# Substitutions in a minibinder against an actinomycete cupin

The starting design was a helical minibinder of 90 residues, modelled against a quercetin dioxygenase-like cupin family protein from Actinomycetes. All structures and outcomes here came from computational prediction, with nothing measured in an experiment.

Target sequence: MAVVRATAEPVEMHGFRFTPLASPSRGTTTLAMWTVTAPPGASSPRHSMTEEEVLLVQRGRVVAHVGDASWELAAGDGVVVPPGEEFLLDNPFDEPADLLACTTAGMRARVGGAEITPPWAL

Starting design: NKLTYEEMEKLFFEYMKSNGEARESLLNALEEADEDSEQEISFVVGVFEYVIGKEKGIPIDFKEMNRMAGRLAKKLLKEFLAYKKRMGLN

In silico complex, binder last:
């Protein structure tokens, strides 16, 4: 049993801000969760995950690119990204967006040919 | 106590020499890279710069870390694309 507190130090990469919430170093065994802040104009690298990822929009709007398809998501919407599926998140809009992300503890991200564990999931 | 680009570059390559998994990840990214891969390489470099900073107890300035990662990524991509072209047989 662990209590999740909103006190984690954020990590900033490529304009995105990632704030850990629940992860193995924070008391989980199976799940990893963090928030993402996407400022206006932010675009992530194209990547895939070794595990399923769910993203839920909490505020603002984003475009989720999964494989060759894309969807505009607003607050209350989300996307389920299967393991191994190429994903890119962008915010082409003029206001920031906030998302909640959830995946399996121990997942690895693949960016180009590299396989790494994002720091916010540890 | 602020690291220069040259100091971070040195630490980065020292880390790559001592951590085979990290080195393999970077090399795989570069082998698959093309002229449009700078953002991907910069992200990978940035992750390892963050890890290096945390391991060595160096305060992290994300604006500078990401700038240094972009600069190093440009260098690595340029050099490796040139290397691949030179090693292209036929």

Binder helix 3 formed the middle of the interface. Its Phe43 lay among the target's Met13, His14, Pro45, Val111, Ile116 and Trp120, while its Val44, Val47, Phe48 and Tyr50 extended this largely nonpolar contact. Helix 2 ran along the target's Gly113 to Glu115 and formed salt bridges with nearby arginines. Helix 4 met the target strand from Val11 to Met13.

Each candidate was made from the best design so far and compared with it.

## Glu21 to Lys and Phe62 to Tyr

Changing binder Glu21 to Lys and Phe62 to Tyr gave a predicted loss. The charge reversal on helix 2 removed a salt bridge to target Arg108, and Lys21 found no lasting partner. On helix 4, Tyr62 stayed against target Val11 and Glu12 and hydrogen-bonded to the Pro10 backbone, but binder Met65 left target Met13. Either substitution could have been responsible.

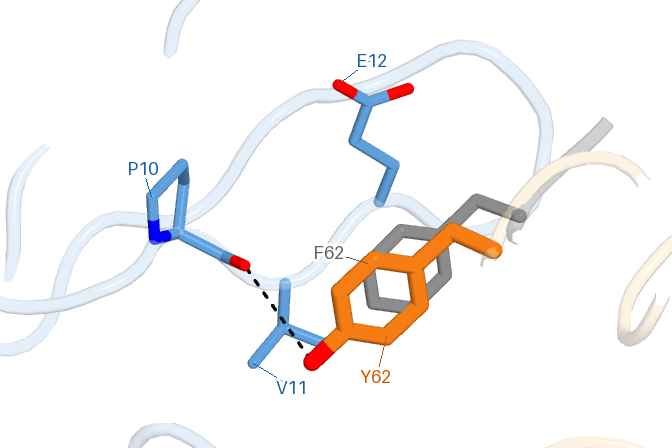
Phe62 to Tyr, with the old side chain in gray, the new one in orange, and target Pro10, Val11 and Glu12 in blue. These views use one predicted model apiece and draw its polar contacts as dashes; the text goes by what most predictions agree on, which may be fewer bonds.

## Asn66 to Asp

With Asn66 changed to Asp, the binder scored above the starting design. Asn66, on helix 4, had hydrogen-bonded to the backbone of target Glu12. Aspartate bonded to the target's His14 backbone instead and rested against Met13 and His14. Binder Ser42 also gained a hydrogen bond to that histidine, while binder Phe43 lost its backbone bond to it. A carboxylate is a good acceptor for a backbone NH, which may have favored the new arrangement. Asp66 was carried forward.

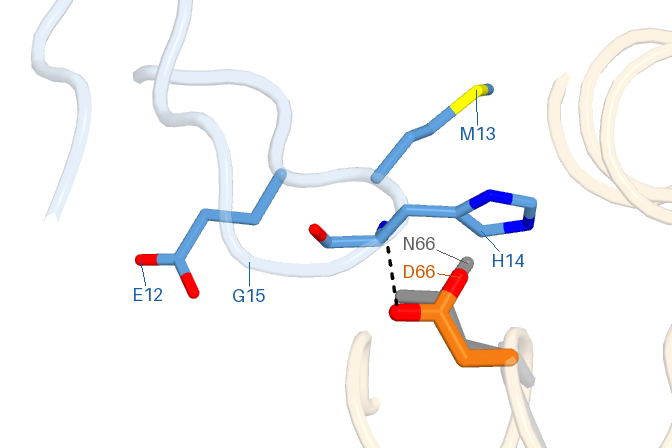
Asn66 to Asp beside target Glu12, Met13, His14 and Gly15.

## Phe62 to Tyr

Phe62 to Tyr, now made alone in the Asp66 binder, produced a large predicted loss. Phenylalanine had covered target Val11 and Glu12, whereas the tyrosine candidate could not be placed reliably. The added hydroxyl may have been costly at a spot suited to a nonpolar ring, though there were no dependable contacts to confirm this.

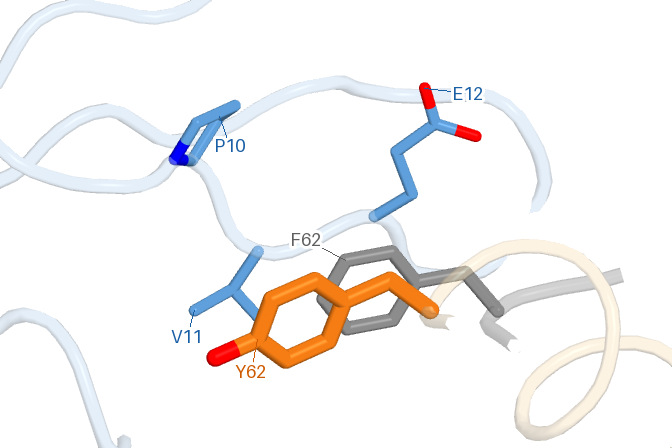
Phe62 to Tyr near target Pro10, Val11 and Glu12.

## Ser42 to Lys and Val47 to Met

The candidate combining Ser42 to Lys and Val47 to Met, both on helix 3, scored far below the best design so far. Lysine gave up the serine's hydrogen bond and only grazed target His14. Methionine retained the valine's contacts with target Met13, Ile116 and Pro119 and reached Pro118 and Trp120 as well. However, binder Phe43 lost target Ile116 and Trp120, and binder Gln39 lost its bond to the target's Ser43 backbone. The longer side chains may have displaced their neighbors, but their effects could not be separated.

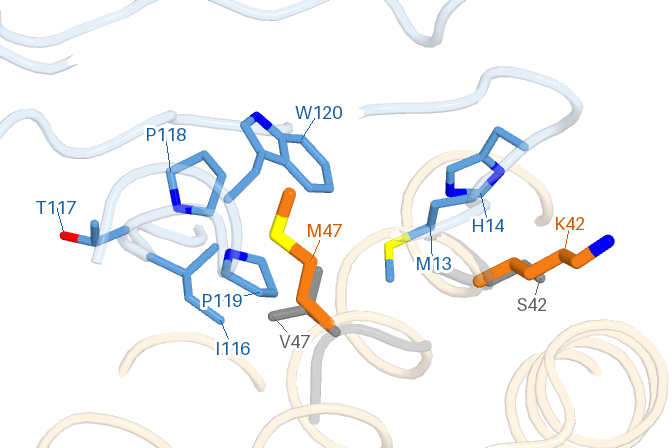
Val47 to Met and Ser42 to Lys, with target Met13, His14 and Ile116 through Trp120.

## Glu40 to Ile and Tyr50 to Glu

Glu40 to Ile together with Tyr50 to Glu was strongly disfavored by the calculation. On binder helix 3, Glu40 had leaned on target Val111, and Tyr50 had covered target Val11 and Pro119. No trustworthy binding arrangement emerged for the candidate. Putting a charge against those nonpolar partners of the tyrosine was a plausible cost, although the isoleucine could also have contributed.

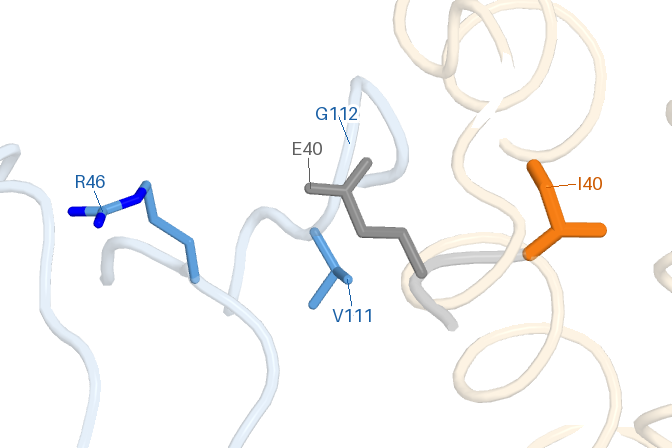
Glu40 to Ile, laid onto the earlier design's pose, with target Arg46, Val111 and Gly112.

## Asn28 to Gln and Glu40 to Leu

A design with Asn28 changed to Gln and Glu40 to Leu was expected to be a much weaker binder. The original residues had touched target Gly113 and Val111, respectively, and the new complex was too uncertain to interpret. Both candidates that made binder position 40 hydrophobic fared badly, suggesting a use for the glutamate's polarity, but each included a second substitution.

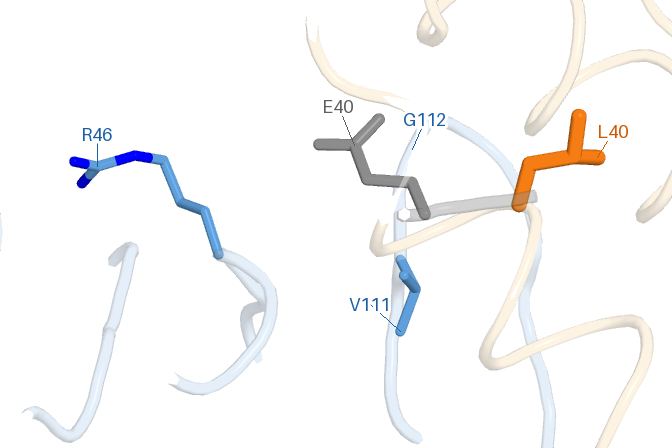
Glu40 to Leu, superimposed on the earlier design's pose, near target Arg46, Val111 and Gly112.

## Ala29 to Arg

Replacing binder Ala29 with Arg was far inferior by the score. The alanine's methyl group, on helix 2, had sat against target Ala114. With arginine, the prediction did not settle on a reliable placement. A charged group was probably a poor match for this small nonpolar contact.

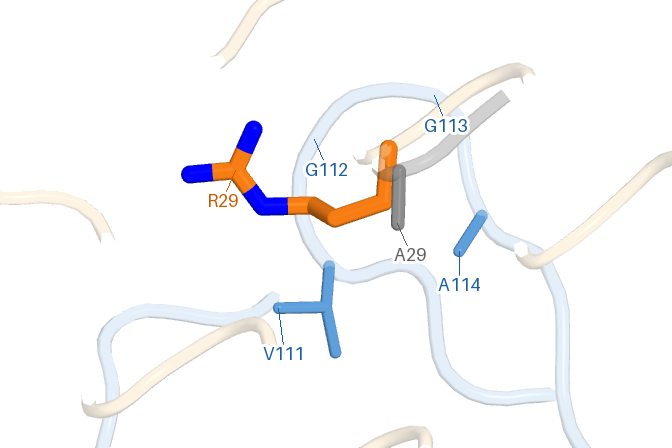
Ala29 to Arg alongside target Val111, Gly112, Gly113 and Ala114.

## Phe43 to Leu

Phe43 to Leu scored below the best design so far. At this central binder position, leucine still reached target His14, Pro45 and Val111, but it lost Met13, Ile116 and Trp120. Binder Val44 also came away from target Val111. Hydrophobic character alone was apparently insufficient, and the site seemed to call for the broad surface of an aromatic ring.

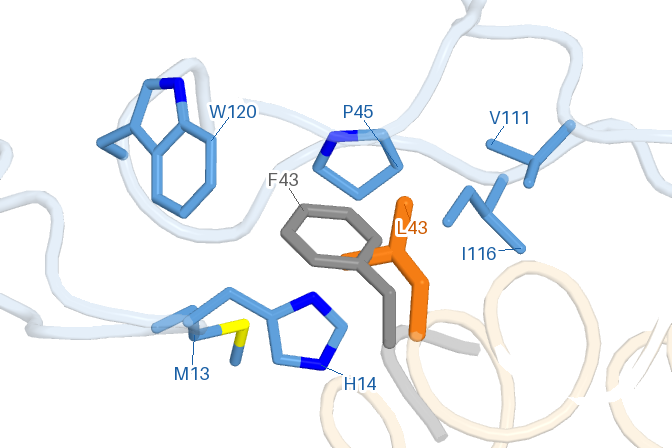
Phe43 to Leu among target Met13, His14, Pro45, Val111, Ile116 and Trp120.

## Ala29 to Glu

The calculation disfavored changing binder Ala29 to Glu. In place of the alanine's contact with target Ala114, glutamate formed a salt bridge with target Arg46, and the binder sat differently on the target. The new ion pair evidently did not make up for leaving the earlier arrangement. Neither sign of charge had suited this position.

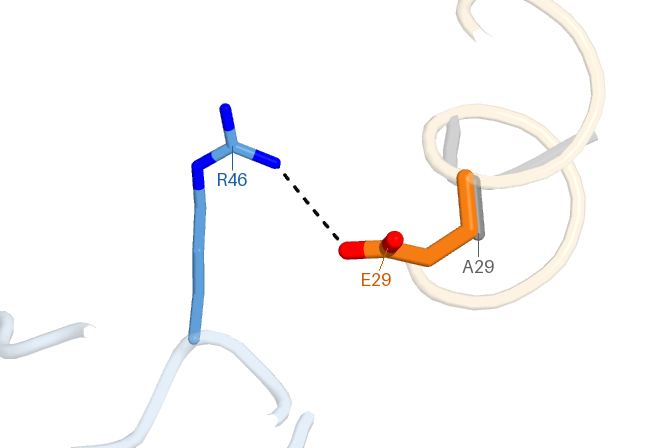
Ala29 to Glu and target Arg46, with the old binder laid onto the new pose.

## Asn28 to Lys

Substituting Lys for binder Asn28 left the score about level. Both side chains lay against target Gly113, and the lysine's charge gained no partner. Glycine offers only backbone to rest on, which may explain why the exchange mattered little. Asn28 was retained.

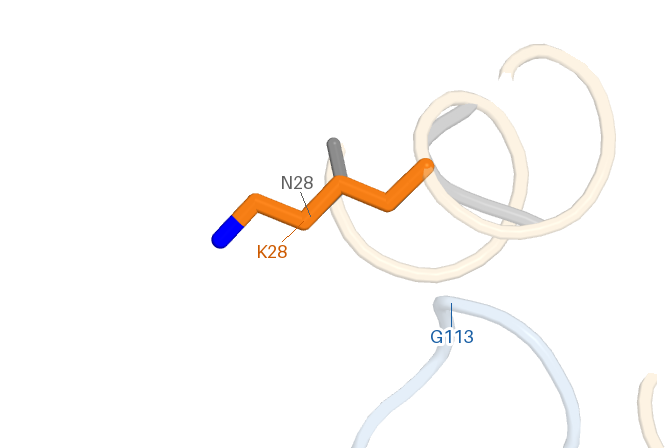
Asn28 to Lys next to target Gly113.

## Val47 to Lys

Val47 to Lys brought a large predicted loss. The binder's valine had nestled among target Met13, Ile116 and Pro119, and the lysine candidate had no dependable docked position. Those partners are all nonpolar, so an amino group there would probably have shed water without finding a compensating charge.

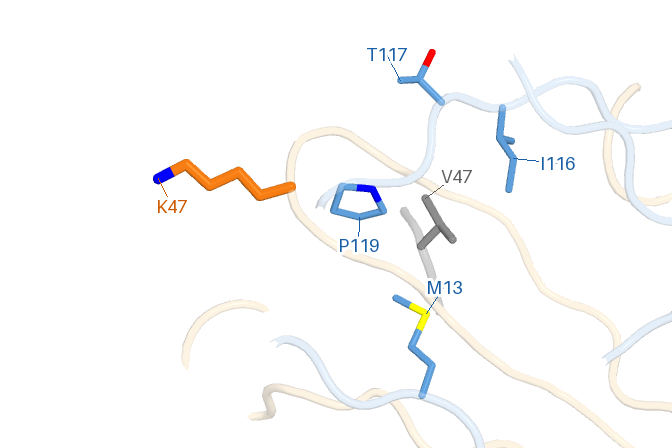
Val47 to Lys, overlaid on the earlier design's pose, with target Met13, Ile116, Thr117 and Pro119.

## Val44 to Tyr and Val47 to Leu

Changing Val44 to Tyr and Val47 to Leu was expected to make a far weaker binder. Tyrosine kept the contact with target Ala114 but lost Val111. Leucine held target Met13, Ile116 and Pro119 and added Trp120, while binder Phe43 lost target Ile116 and Trp120. The same exchange had accompanied methionine at binder position 47. Extra bulk may have disturbed the seating of helix 3, although neither enlargement was tested alone.

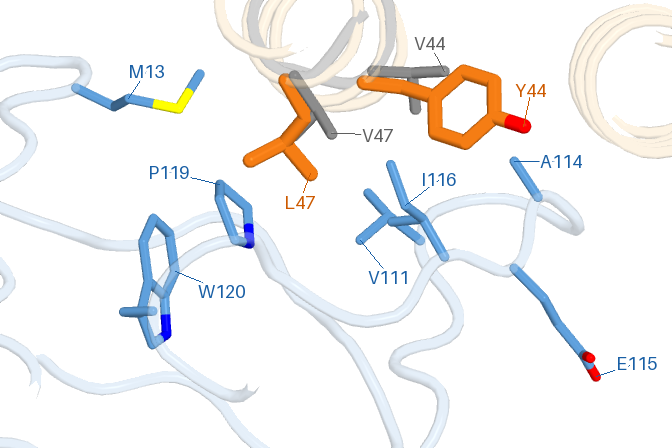
Val47 to Leu and Val44 to Tyr, with target residues including Met13, Val111, Ala114, Ile116, Pro119 and Trp120.

## Phe43 to Trp and Lys56 to Asn

The candidate carrying Phe43 to Trp and Lys56 to Asn was superior by the score. The binder's new indole ring kept target Met13, His14 and Pro45, and traded Val111, Ile116 and Trp120 for Phe16 and Phe18. Leucine had also lost some of those contacts, but it had gained nothing in return and had let go of target Met13.

Binder position 56 made no persistent contact before or after. The new aromatic packing was therefore the likelier cause, though no candidate isolated it. Both substitutions were carried forward with Asp66.

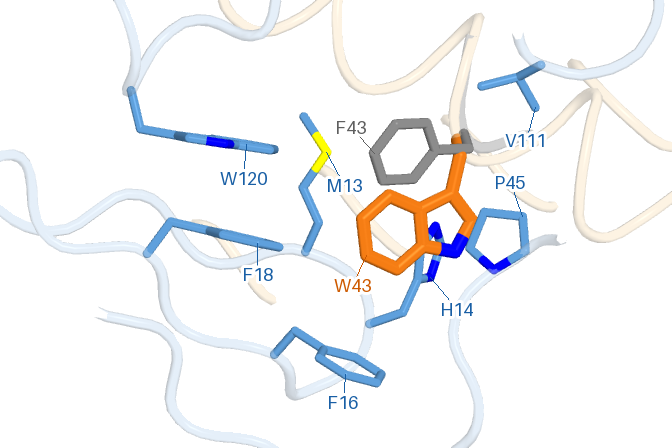
Phe43 to Trp amid target Met13, His14, Phe16, Phe18, Pro45, Val111 and Trp120.

## Phe62 to Gln

Phe62 to Gln scored below the best design so far. Glutamine stayed on target Glu12 and hydrogen-bonded to its backbone, but no longer covered Val11. Binder Met65 lost target Met13, and the bond between binder Ser42 and target His14 became a backbone one. The added hydrogen bond seemed a poor trade for nonpolar coverage of this strand.

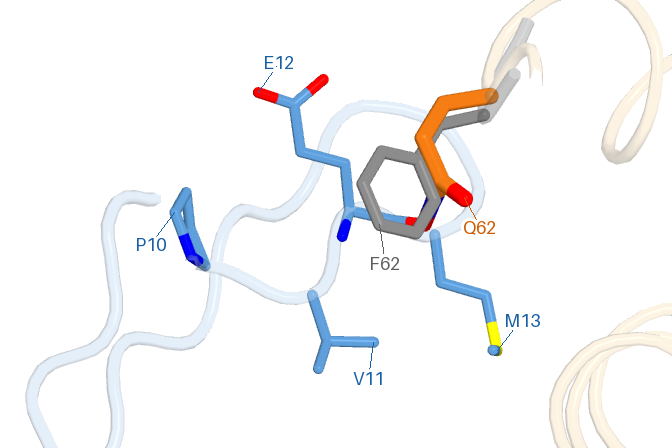
Phe62 to Gln beside target Pro10, Val11, Glu12 and Met13.

## Gln39 to Thr

Changing binder Gln39 to Thr made no appreciable difference to the score. Glutamine, on helix 3, had hydrogen-bonded to the backbone of target Ser43 and rested on Pro45. The shorter threonine merely brushed that proline, suggesting that the glutamine's contacts had contributed little overall. Threonine was not adopted.

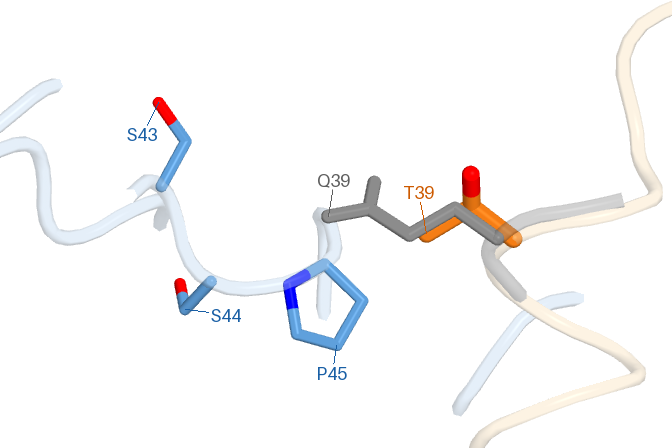
Gln39 to Thr near target Ser43, Ser44 and Pro45.

## Gln39 to Tyr

Changing binder Gln39 to Tyr gave a predicted gain. Tyrosine preserved the hydrogen bond to the target's Ser43 backbone and the contact with Pro45, and it also lay against His14. Farther along helix 3, binder Lys54 formed a salt bridge with target Glu9. Aromatic rings pack well against histidine and proline, and this added surface may explain why tyrosine outdid both glutamine and threonine. Tyr39 was carried forward.

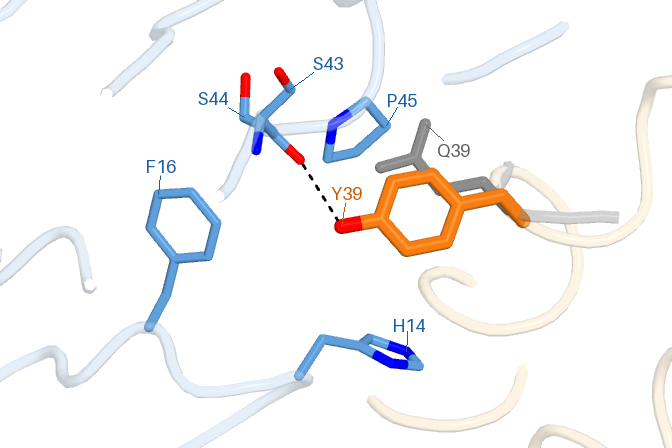
Gln39 to Tyr with target His14, Phe16, Ser43, Ser44 and Pro45.

## Gly46 to Ser

Gly46 to Ser scored about the same as the best design so far. The binder's glycine had scarcely reached target Met13, whereas serine met it more fully and hydrogen-bonded to His14. Meanwhile, binder Ser42 switched to a backbone bond with that histidine, binder Lys54 lost target Glu9, and binder Met65 lost target Met13. The gains and losses may have cancelled, and glycine stayed.

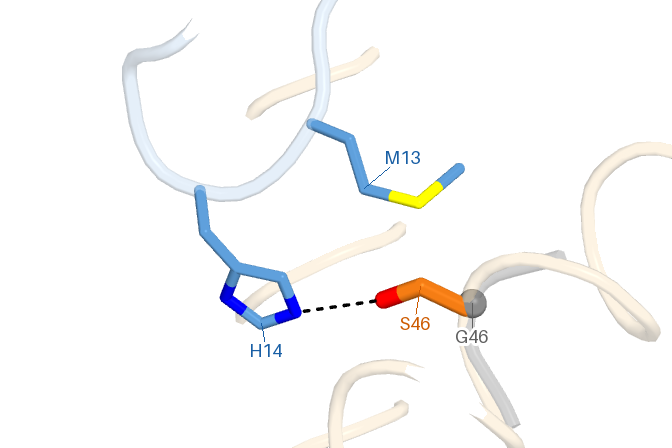
Gly46 to Ser beside target Met13 and His14.

## Phe62 to Lys

With Phe62 changed to Lys, the design was expected to be a weaker binder. Lysine made a salt bridge with target Glu12, but it left Val11 and approached the positive charge of target Arg17. The bridge from binder Lys54 to target Glu9 also disappeared. Together with tyrosine and glutamine, this suggested that position 62 preferred a wholly nonpolar side chain.

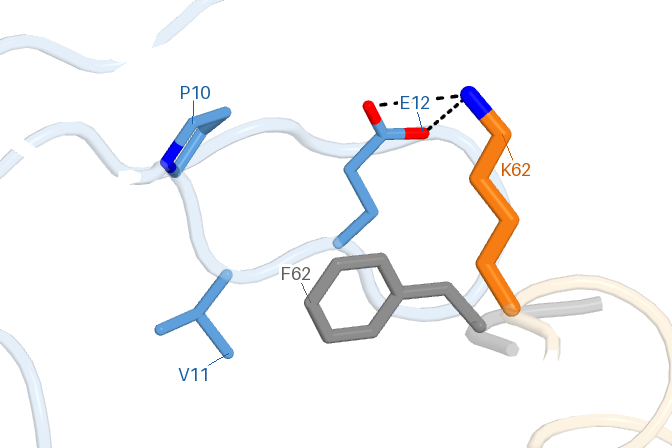
Phe62 to Lys alongside target Pro10, Val11 and Glu12.

## Ala29 to Phe and Glu32 to Val

Ala29 to Phe combined with Glu32 to Val was roughly neutral in the calculation. On binder helix 2, phenylalanine spread beyond the alanine's single partner to cover target Val111 through Ala114. Valine gave up the glutamate's salt bridge to target Arg110 and only skimmed Gly113. Binder Glu40 replaced binder Tyr39 against target Pro45, and binder Lys54 lost target Glu9.

Added packing may have offset the lost ion pairs. Position 29 accepted a bulky residue in this pairing, so charge was the likelier difficulty with arginine and glutamate. Neither substitution was kept.

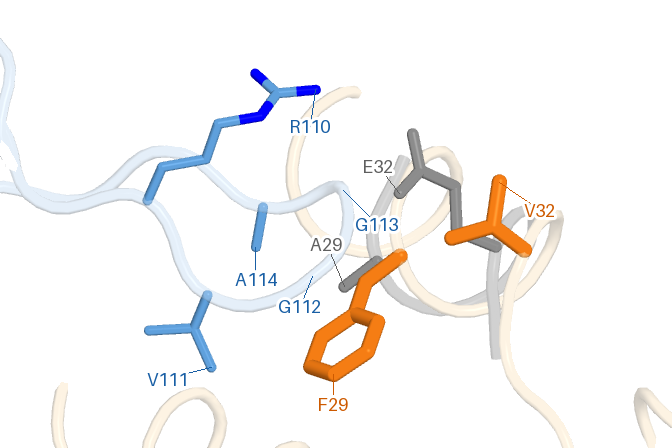
Ala29 to Phe and Glu32 to Val, with target Arg110 through Ala114.

## Final design: Gln39 to Tyr, Phe43 to Trp, Lys56 to Asn and Asn66 to Asp

The best design overall was the Tyr39 candidate, which had inherited Trp43, Asn56 and Asp66. It scored far above the starting design, and its interface was predicted with confidence.

Final sequence: NKLTYEEMEKLFFEYMKSNGEARESLLNALEEADEDSEYEISWVVGVFEYVIGKENGIPIDFKEMDRMAGRLAKKLLKEFLAYKKRMGLN

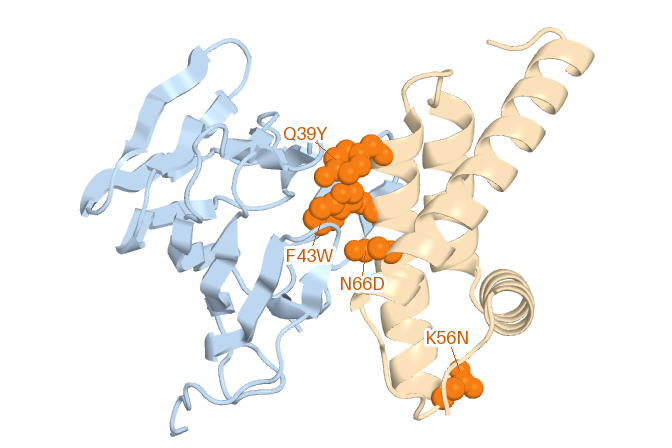
The whole final complex, with the target in pale blue, the binder in pale orange and the side chains that differ from the start as orange spheres.

## What the predictions favored

The predictions favored a binder that surrounded the target's Met13, His14 and Pro45. Aromatic residues suited binder positions 39 and 43, with tryptophan at 43 extending to target Phe16 and Phe18. Short polar side chains completed this region, with binder Asp66 bonding to the backbone of target His14 and binder Ser42 bonding to the same residue.

Around that center, the preferred binder kept compact valines at 44 and 47 against the target's nonpolar surface, Phe48 on target Ile116, and Tyr50 and Phe62 over target Val11. Binder positions 28 and 46 tolerated the replacements tried.

The clearest things to avoid in the binder were charge at 29 or 47, a smaller aliphatic residue at 43, and polar groups at 62, even when they made a new hydrogen bond or salt bridge. Enlarging 42, 44 or 47, making 40 hydrophobic, putting a charge at 50 and reversing the charge at 21 were also disfavored, though only in paired substitutions that left each one's share uncertain.